Our target is an ECF-subfamily RNA polymerase sigma-70 factor from Acholeplasmataceae.

Here is its sequence: MYPIINDYELIYLVQSYQDELSLEYLVGKYERLIWKYIHLLDIPKREQEDYYQEGIMLLHKAVVYFDENKNKTFTRYFELILKRKFFKLKNRLPEYRLQEETHFLKHAAYHEDYEEFEEIDLKNPMEKIIYEAYFKERKKITQIACETNYTKKQIYNTIYRIKEKYKAVL

And here is the starting minibinder: SSSSSEKKRKFLRKMLKYLIKAVEEGIDFFYISLDVLALFTLAKNYGIFLDDNFQDEWDEFEDNPEKQKEFLKRLLKKLE

This is the structural model for those sequences.
């Protein structure tokens, strides 16, 4: 998770109170991400404004449907749905019907969970080993216990301490 | 000056404090720059002038977190 907690607060204010400052900030912040993907996908210059407008429309919908309880950052959520939208536009694939789009936006899969700030203080070798195995490699605790000399209890407690360090950074 | 203007300044100060913390924590320059550029746009729209060359100056600091932090602190002072 990113240390910039303002996305969650800003989205909550937009969703619950239609806060204009929060929405204006989010639009300004994410329009550059839209341009990043327009350029990465080599969209022809004459089509770029159409893609930008589609991206802006999608951003407004994304702010409405974002659900932080799914353990996603808004940045990664929006990147996922934006890339899929632009892929469909570039390959001229059929768009979702309205009901299907709403369902997709509410339930968009989150295929990779990046720990984008890797700057938490992992002082001891046990924390580093367990961090790599559990959070980056996605190994089960039983597998980690088999591959290391650590007990399941040590692994659970270490995972808990690492999660507390992430919460403190947020 | 209205309470609306004070609310806008307070909002921008809050965002700047978050950004200074993000620089201190080593967050990627690309993602910090999203927020910096949003702040510039919003301040300009509010009639709260940050120096016109601040955006160009920011891009020069990509490899220098200390200058990034000093730059953001200068902006924060302008909003006090």
């Amino acid at each position: 998770m990113y240390p910039i907690i303002n996305d969650y607060e800003l989205i909550y204010l937009v969703q619950s109170y239609q806060d204009e400052l929060s929405l204006e900030y989010l639009v300004g912040k994410y329009e550059r991400l839209i341009w990043k993907y327009i350029h990465l996908l080599d969209i022809p210059k004459r089509e770029q404004e159409d893609y930008y407008q589609e991206g802006i429309m999608l951003l407004h919908k994304a702010v409405v449907y974002f659900d932080e309880n799914k353990n996603k950052t808004f940045t990664r959520y929006f990147e996922l749905i934006l890339k899929r939208k632009f892929f469909k536009l570039k390959n001229r694939l059929p768009e979702y019907r309205l009901q299907e789009e709403t369902h997709f936006l509410k339930h968009a899969a989150y295929h990779e969970d990046y720990e984008e700030f890797e700057e938490i203080d992992l002082k001891n070798p046990m924390e580093k080993i367990i961090y790599e195995a559990y959070f980056k490699e996605r190994k089960k605790i039983t597998q980690i216990a088999c591959e290391t000399n650590y007990t399941k209890k040590q692994i659970y407690n270490t995972i808990y301490r690492i999660k507390e360090k992430y919460k403190a950074v947020l | 000056s209205s309470s609306s203007s004070e609310k806008k300044r307070k909002f921008l100060r809050k965002m700047l404090k978050y950004l200074i913390k993000a620089v201190e924590e080593g967050i990627d320059f690309f993602y910090i720059s999203l927020d910096v550029l949003a702040l510039f746009t919003l301040a300009k729209n509010y009639g709260i002038f940050l120096d016109d060359n601040f955006q160009d100056e920011w891009d020069e600091f990509e490899d220098n977190p200390e200058k990034q932090k000093e730059f953001l602190k200068r902006l924060l002072k302008k909003l006090e």

Every structure and binding outcome here comes from computation rather than experiment.

We begin with two swaps in the binder, I to V at position 27 and D to A at position 35. I27, in a loop, rests against the target's Y2 and P3. D35, on helix 2, hydrogen-bonds to target N6 and Y25 and forms a salt bridge with K29. Against the target, this form is predicted to perform worse than the start, which remains our incumbent, the best design so far. No reliable pose emerges. Losing the aspartate's polar network is a plausible cause, though the smaller valine may contribute.

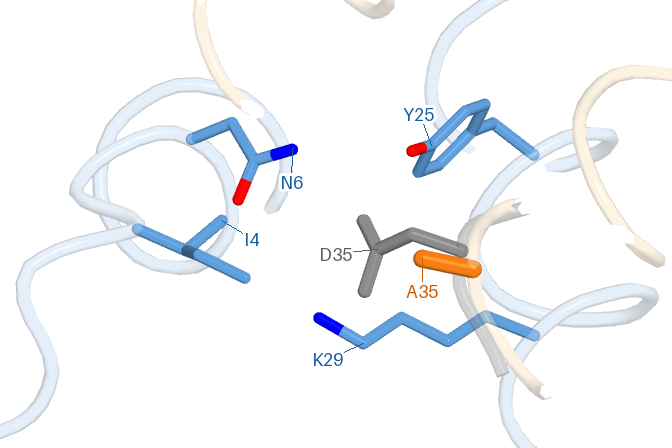
D to A at position 35, overlaid on the earlier pose, with the old side chain gray, the new one orange, and target I4, N6, Y25 and K29 blue. These views use one predicted model apiece and draw its polar contacts as dashes; some don't hold up in repeat predictions, and the text doesn't count them.

The next step takes K to M at position 14 and Q to D at position 55. K14, on helix 1, pairs with target E9, while Q55, on helix 3, has no steady partner. What these swaps do, basically, is reduce predicted binding, so we drop them. The pose is uncertain, but methionine cannot form a salt bridge, which may be part of the cost.

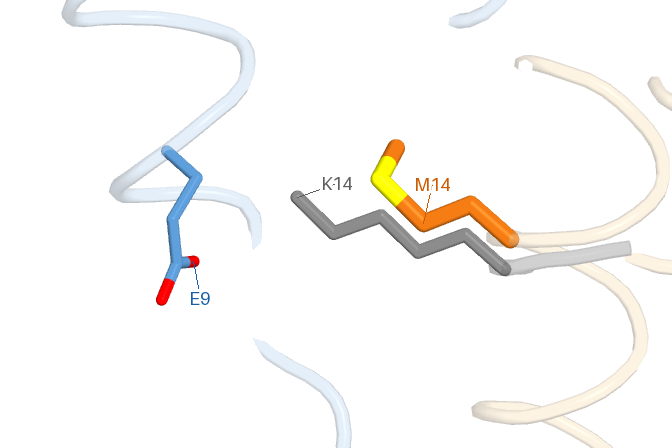
K to M at position 14, beside target E9.

Now try N to K at position 45, a helix 2 site with no lasting hold on the target. After this swap, the computed affinity is about the same, and the incumbent stays. The lysine does form a salt bridge with target E24, but packing shifts elsewhere along the helix, perhaps offsetting any benefit.

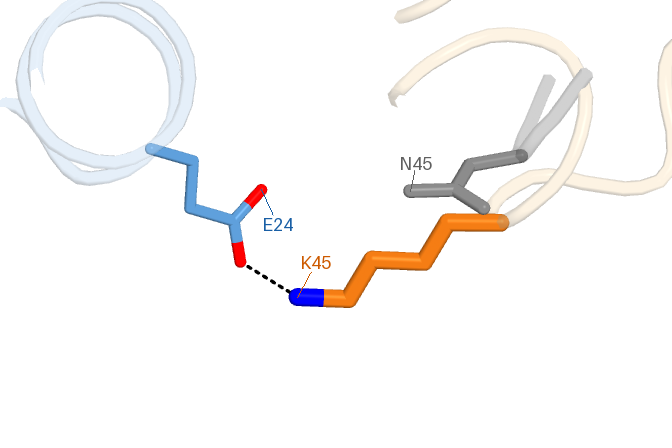
N to K at position 45, beside target E24.

Next door, we take Y to R at position 46. The tyrosine lies against target L21 and hydrogen-bonds to E24. The arginine form is predicted to outperform the incumbent, and replaces it. R46 makes salt bridges with target E20 and E24, and binder D35 gains a backbone hydrogen bond with target Y25. A long, positive side chain probably suits this acidic patch.

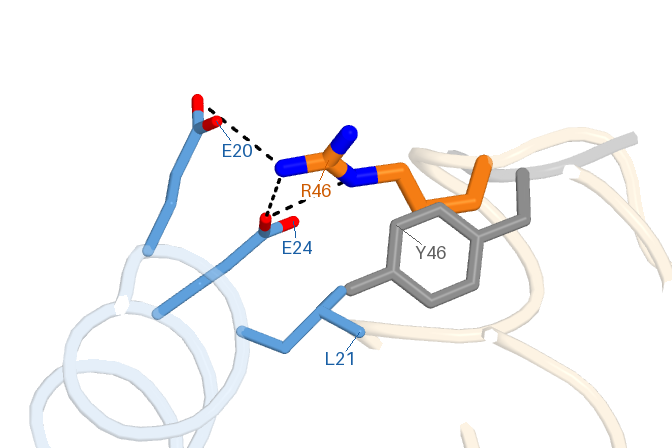
Y to R at position 46, with target E20, L21 and E24.

Then come Y to Q at position 18 and L to N at position 37. Y18, on helix 1, currently hydrogen-bonds to target E9, and L37, on helix 2, leans on target R32. What the pair does is boost modelled binding, so both carry forward. Q18 only grazes target N6 and E9. N37 keeps the R32 contact and adds a hydrogen bond to the backbone of target G28. That bond is an attractive explanation, but we cannot separate the swaps.

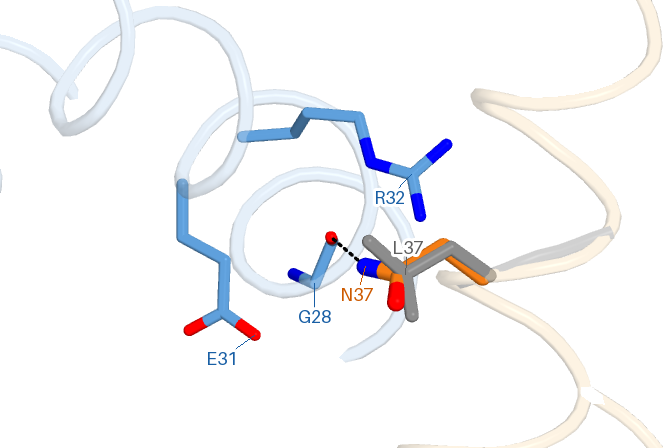
L to N at position 37, with target G28, E31 and R32 and the old binder overlaid on the new pose.

Staying on helix 2, consider L to Q at position 34 and A to D at position 38. L34 touches target K29 and R32, and A38 nestles against target Y25, G28 and K29. After these swaps, the expected affinity is far lower, and we keep neither. There is no trustworthy pose to inspect. Plausibly, aspartate forces bulk and charge into a snug space, while glutamine weakens the nonpolar packing nearby.

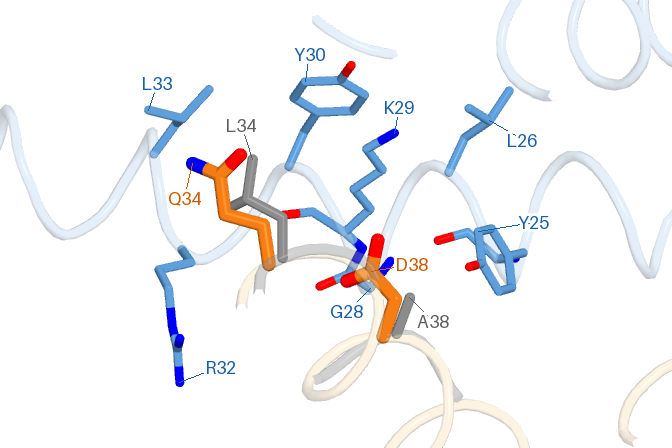
A to D at position 38 and L to Q at position 34, overlaid on the earlier pose near target Y25, G28, K29 and R32.

Over on helix 1, we take K to R at position 7 and A to L at position 22. K7 touches target L21, while A22 has no stable contact at this point. This form performs on a par with the incumbent in the prediction, so it isn't adopted. R7 still meets L21, and L22 reaches target I5, apparently without much net benefit.

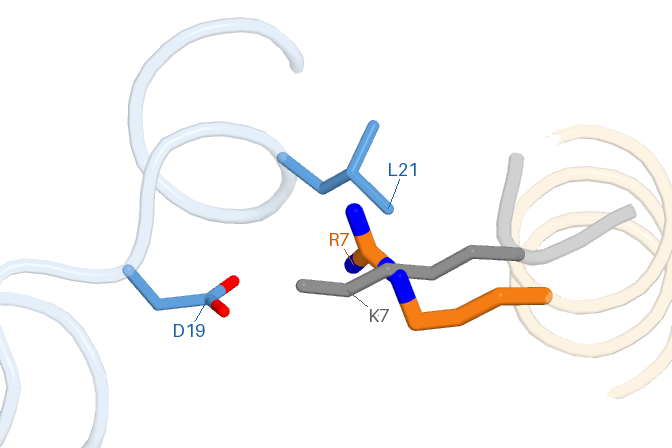
K to R at position 7, with target D19 and L21.

The following step pairs K to F at position 14 with F to Y at position 30. K14 has its salt bridge to target E9, and F30, on helix 2, sits against target L33. What this does, basically, is cut predicted binding sharply, and the incumbent stands. F14 finds no steady partner, and Y30 merely brushes target L33, K36 and K136. Both the lost charge pair and the loosened packing could matter.

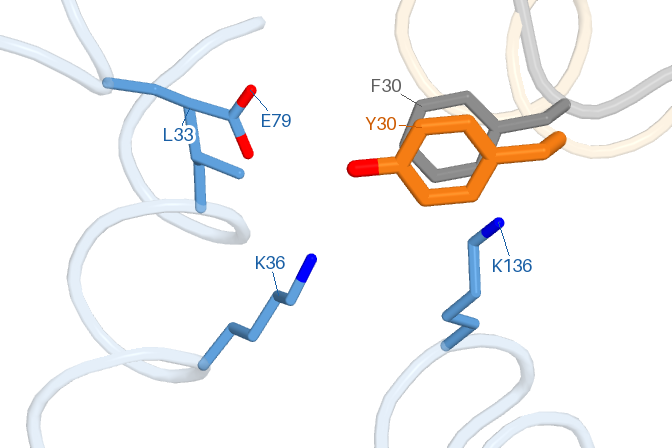
F to Y at position 30, with target L33, K36, E79 and K136.

Now take L to I at position 42 and Q to W at position 55. L42, on helix 2, contacts target L21 and E24, while Q55 just skims target R32. After these swaps, the computed affinity is higher, and we have a new incumbent. I42 keeps the leucine's partners and adds target Y25, W55 still only skims R32, and binder N37 gains a hydrogen bond to target E31. Isoleucine's branching may fit better, though tryptophan could be helping indirectly.

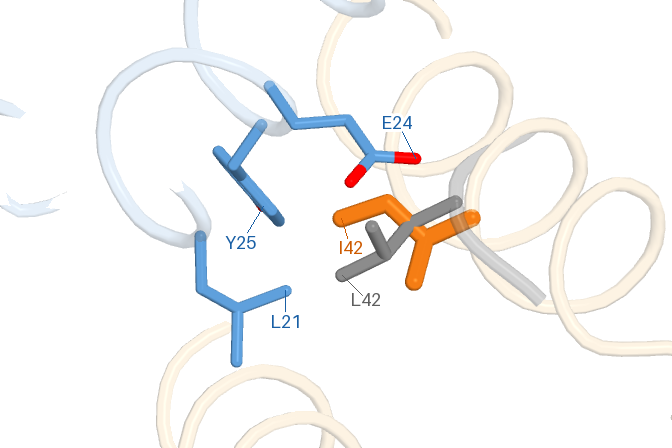
L to I at position 42, with target L21, E24 and Y25.

On helix 2 again, we have L to M at position 34 and T to K at position 41. L34 lies against target K29 and R32, and T41 hardly reaches target E31. Against the target, this form is predicted to do better than the incumbent, so both swaps stay. M34 settles against target K29 and Y30, and K41 lies along E31 and forms a salt bridge with it. Flexible nonpolar packing and charge pairing may each contribute.

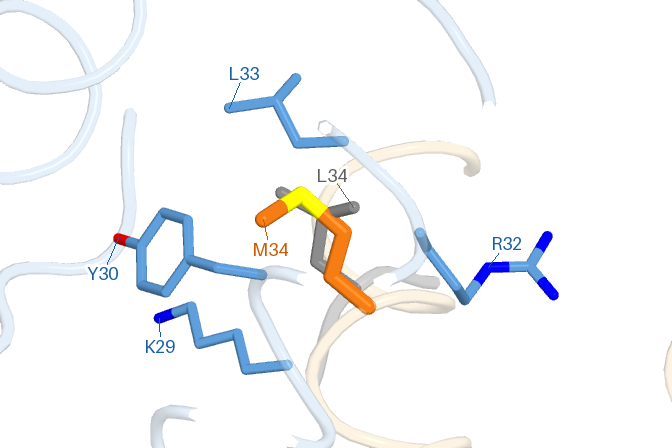
L to M at position 34, with target K29, Y30, R32 and L33.

Back on helix 1, try F to M at position 11 and E to F at position 25. Binder F11 sits among target L10, L21 and Y25, while binder E25 has no regular contact. The effect is to reduce modelled binding, so neither is kept. M11 holds only L21, and F25 glances off target M1 and Y2. Methionine probably covers this hydrophobic patch less well than the ring.

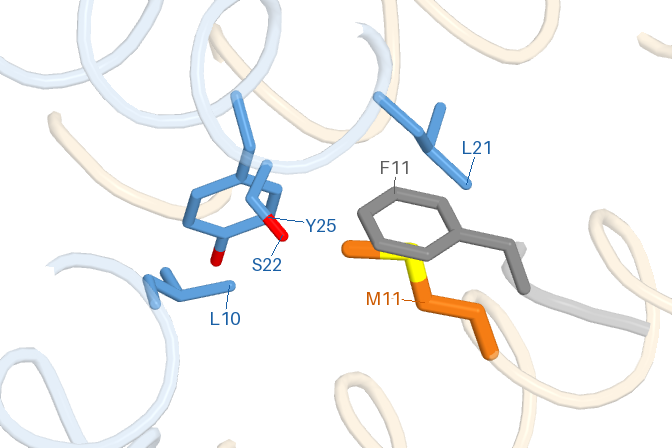
F to M at position 11, with target L10, L21, S22 and Y25.

Next are neighbours on helix 2, F to I at position 30 and Y to F at position 31. F30 rests on target L33 and K36, and Y31 on target T75. After the swaps, the predicted affinity is lower, and the incumbent holds. I30 loses steady contact, and F31 scarcely meets T75. Isoleucine may lack the reach, and the tyrosine hydroxyl may have helped seat its ring.

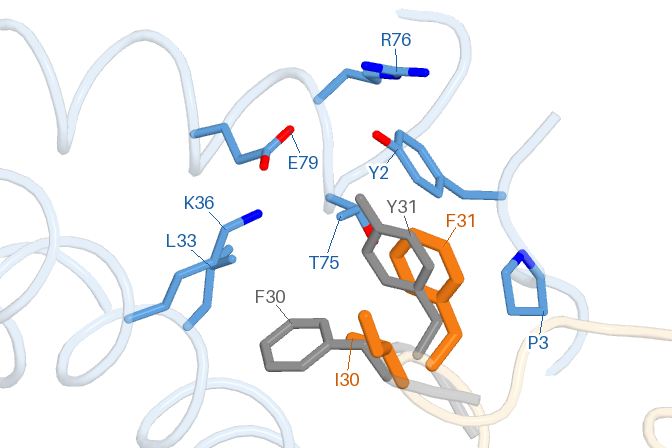
F to I at position 30 and Y to F at position 31, with target residues including L33, K36 and T75.

This step combines F to M at position 11 with D to W at position 28. F11 spans target L10, L21 and Y25, and D28, in the loop, lightly touches target Y2. This form is expected to perform worse than the incumbent, and we set it aside. W28 finds target F135, but M11 has no persistent contact. Both variants with M11 lose ground, which points toward the missing ring without isolating it.

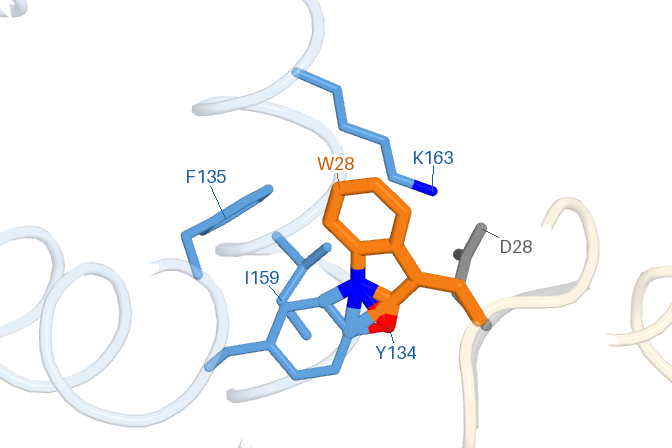
D to W at position 28, with target Y134, F135, I159 and K163 and the old binder overlaid on the new pose.

Now consider M to Y at position 15 and I to F at position 42. M15, on helix 1, contacts target L10 and Y25, and I42 contacts target L21, E24 and Y25. What these swaps do is weaken computed binding, so we leave them behind. Y15 shifts to target I5, and F42 retains only L21. Both lose target Y25, suggesting that the rigid rings fit poorly around it.

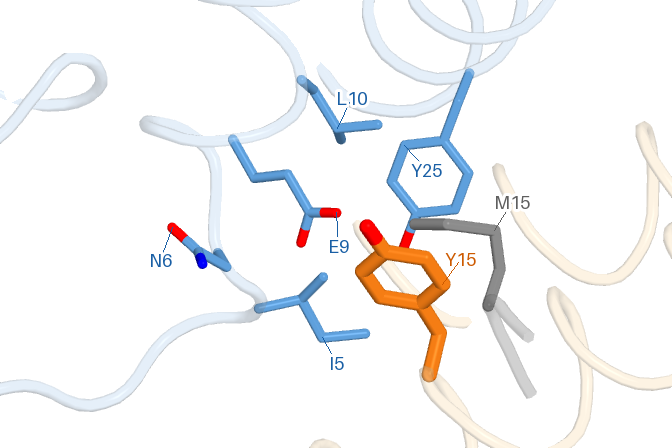
M to Y at position 15, with target I5, N6, E9, L10 and Y25.

We turn to A to G at position 22 and F to M at position 30. A22 now touches target I5, and F30 covers target L33 and K36. After this pair, the modelled affinity is lower, and the incumbent stays. G22 loses its contact, M30 keeps only K36, and binder M15 slips off target L10. Glycine may loosen the helix, and methionine may be a poor substitute for the ring.

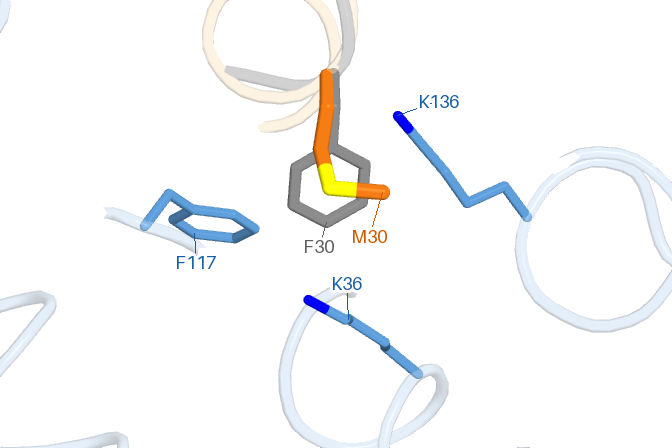
F to M at position 30, with target K36, F117 and K136 and the old binder overlaid on the new pose.

That leaves us with the best design overall: SSSSSEKKRKFLRKMLKQLIKAVEEGIDFFYISMDVNALFKIAKNRGIFLDDNFWDEWDEFEDNPEKQKEFLKRLLKKLE

It carries Q18, M34, N37, K41, I42, R46 and W55. Its interface is confidently modelled, and it is predicted to bind far better than the start.

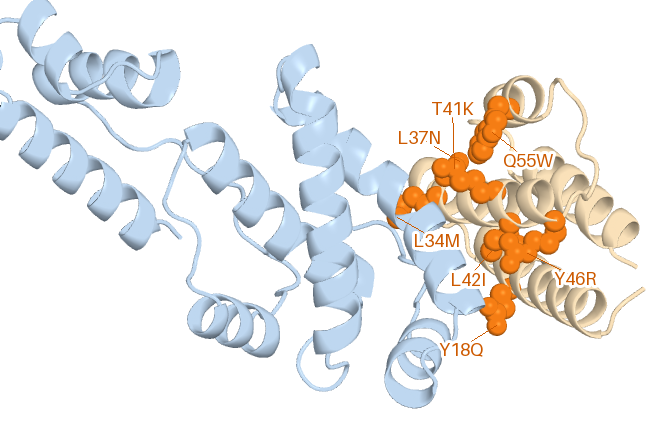
The whole final complex, with the target pale blue, the binder pale orange, and side chains that differ from the start as orange spheres.

So what does this target want? The predictions favor nonpolar cover for its L10, L21 and Y25, supplied by the binder's aromatic F11, flexible M15 and branched I42. They favor a small A38 against target G28, and binder F30, Y31 and M34 against target L33, T75 and K29, respectively.

Around that packing, they favor matched polar groups: binder K14 with target E9, binder D35 with target Y25 and K29, and binder N37 and K41 with target E31. Arginine at binder position 46 is the only swap that improved predicted binding on its own, although its salt bridges are not among the final design's steady contacts.

The warnings all come from paired swaps, so hold them loosely. In the binder, the predictions argue against removing the charges at 14 and 35, replacing the phenylalanines at 11 and 30, putting rings at 15 and 42, and making 34 and 38 polar or charged.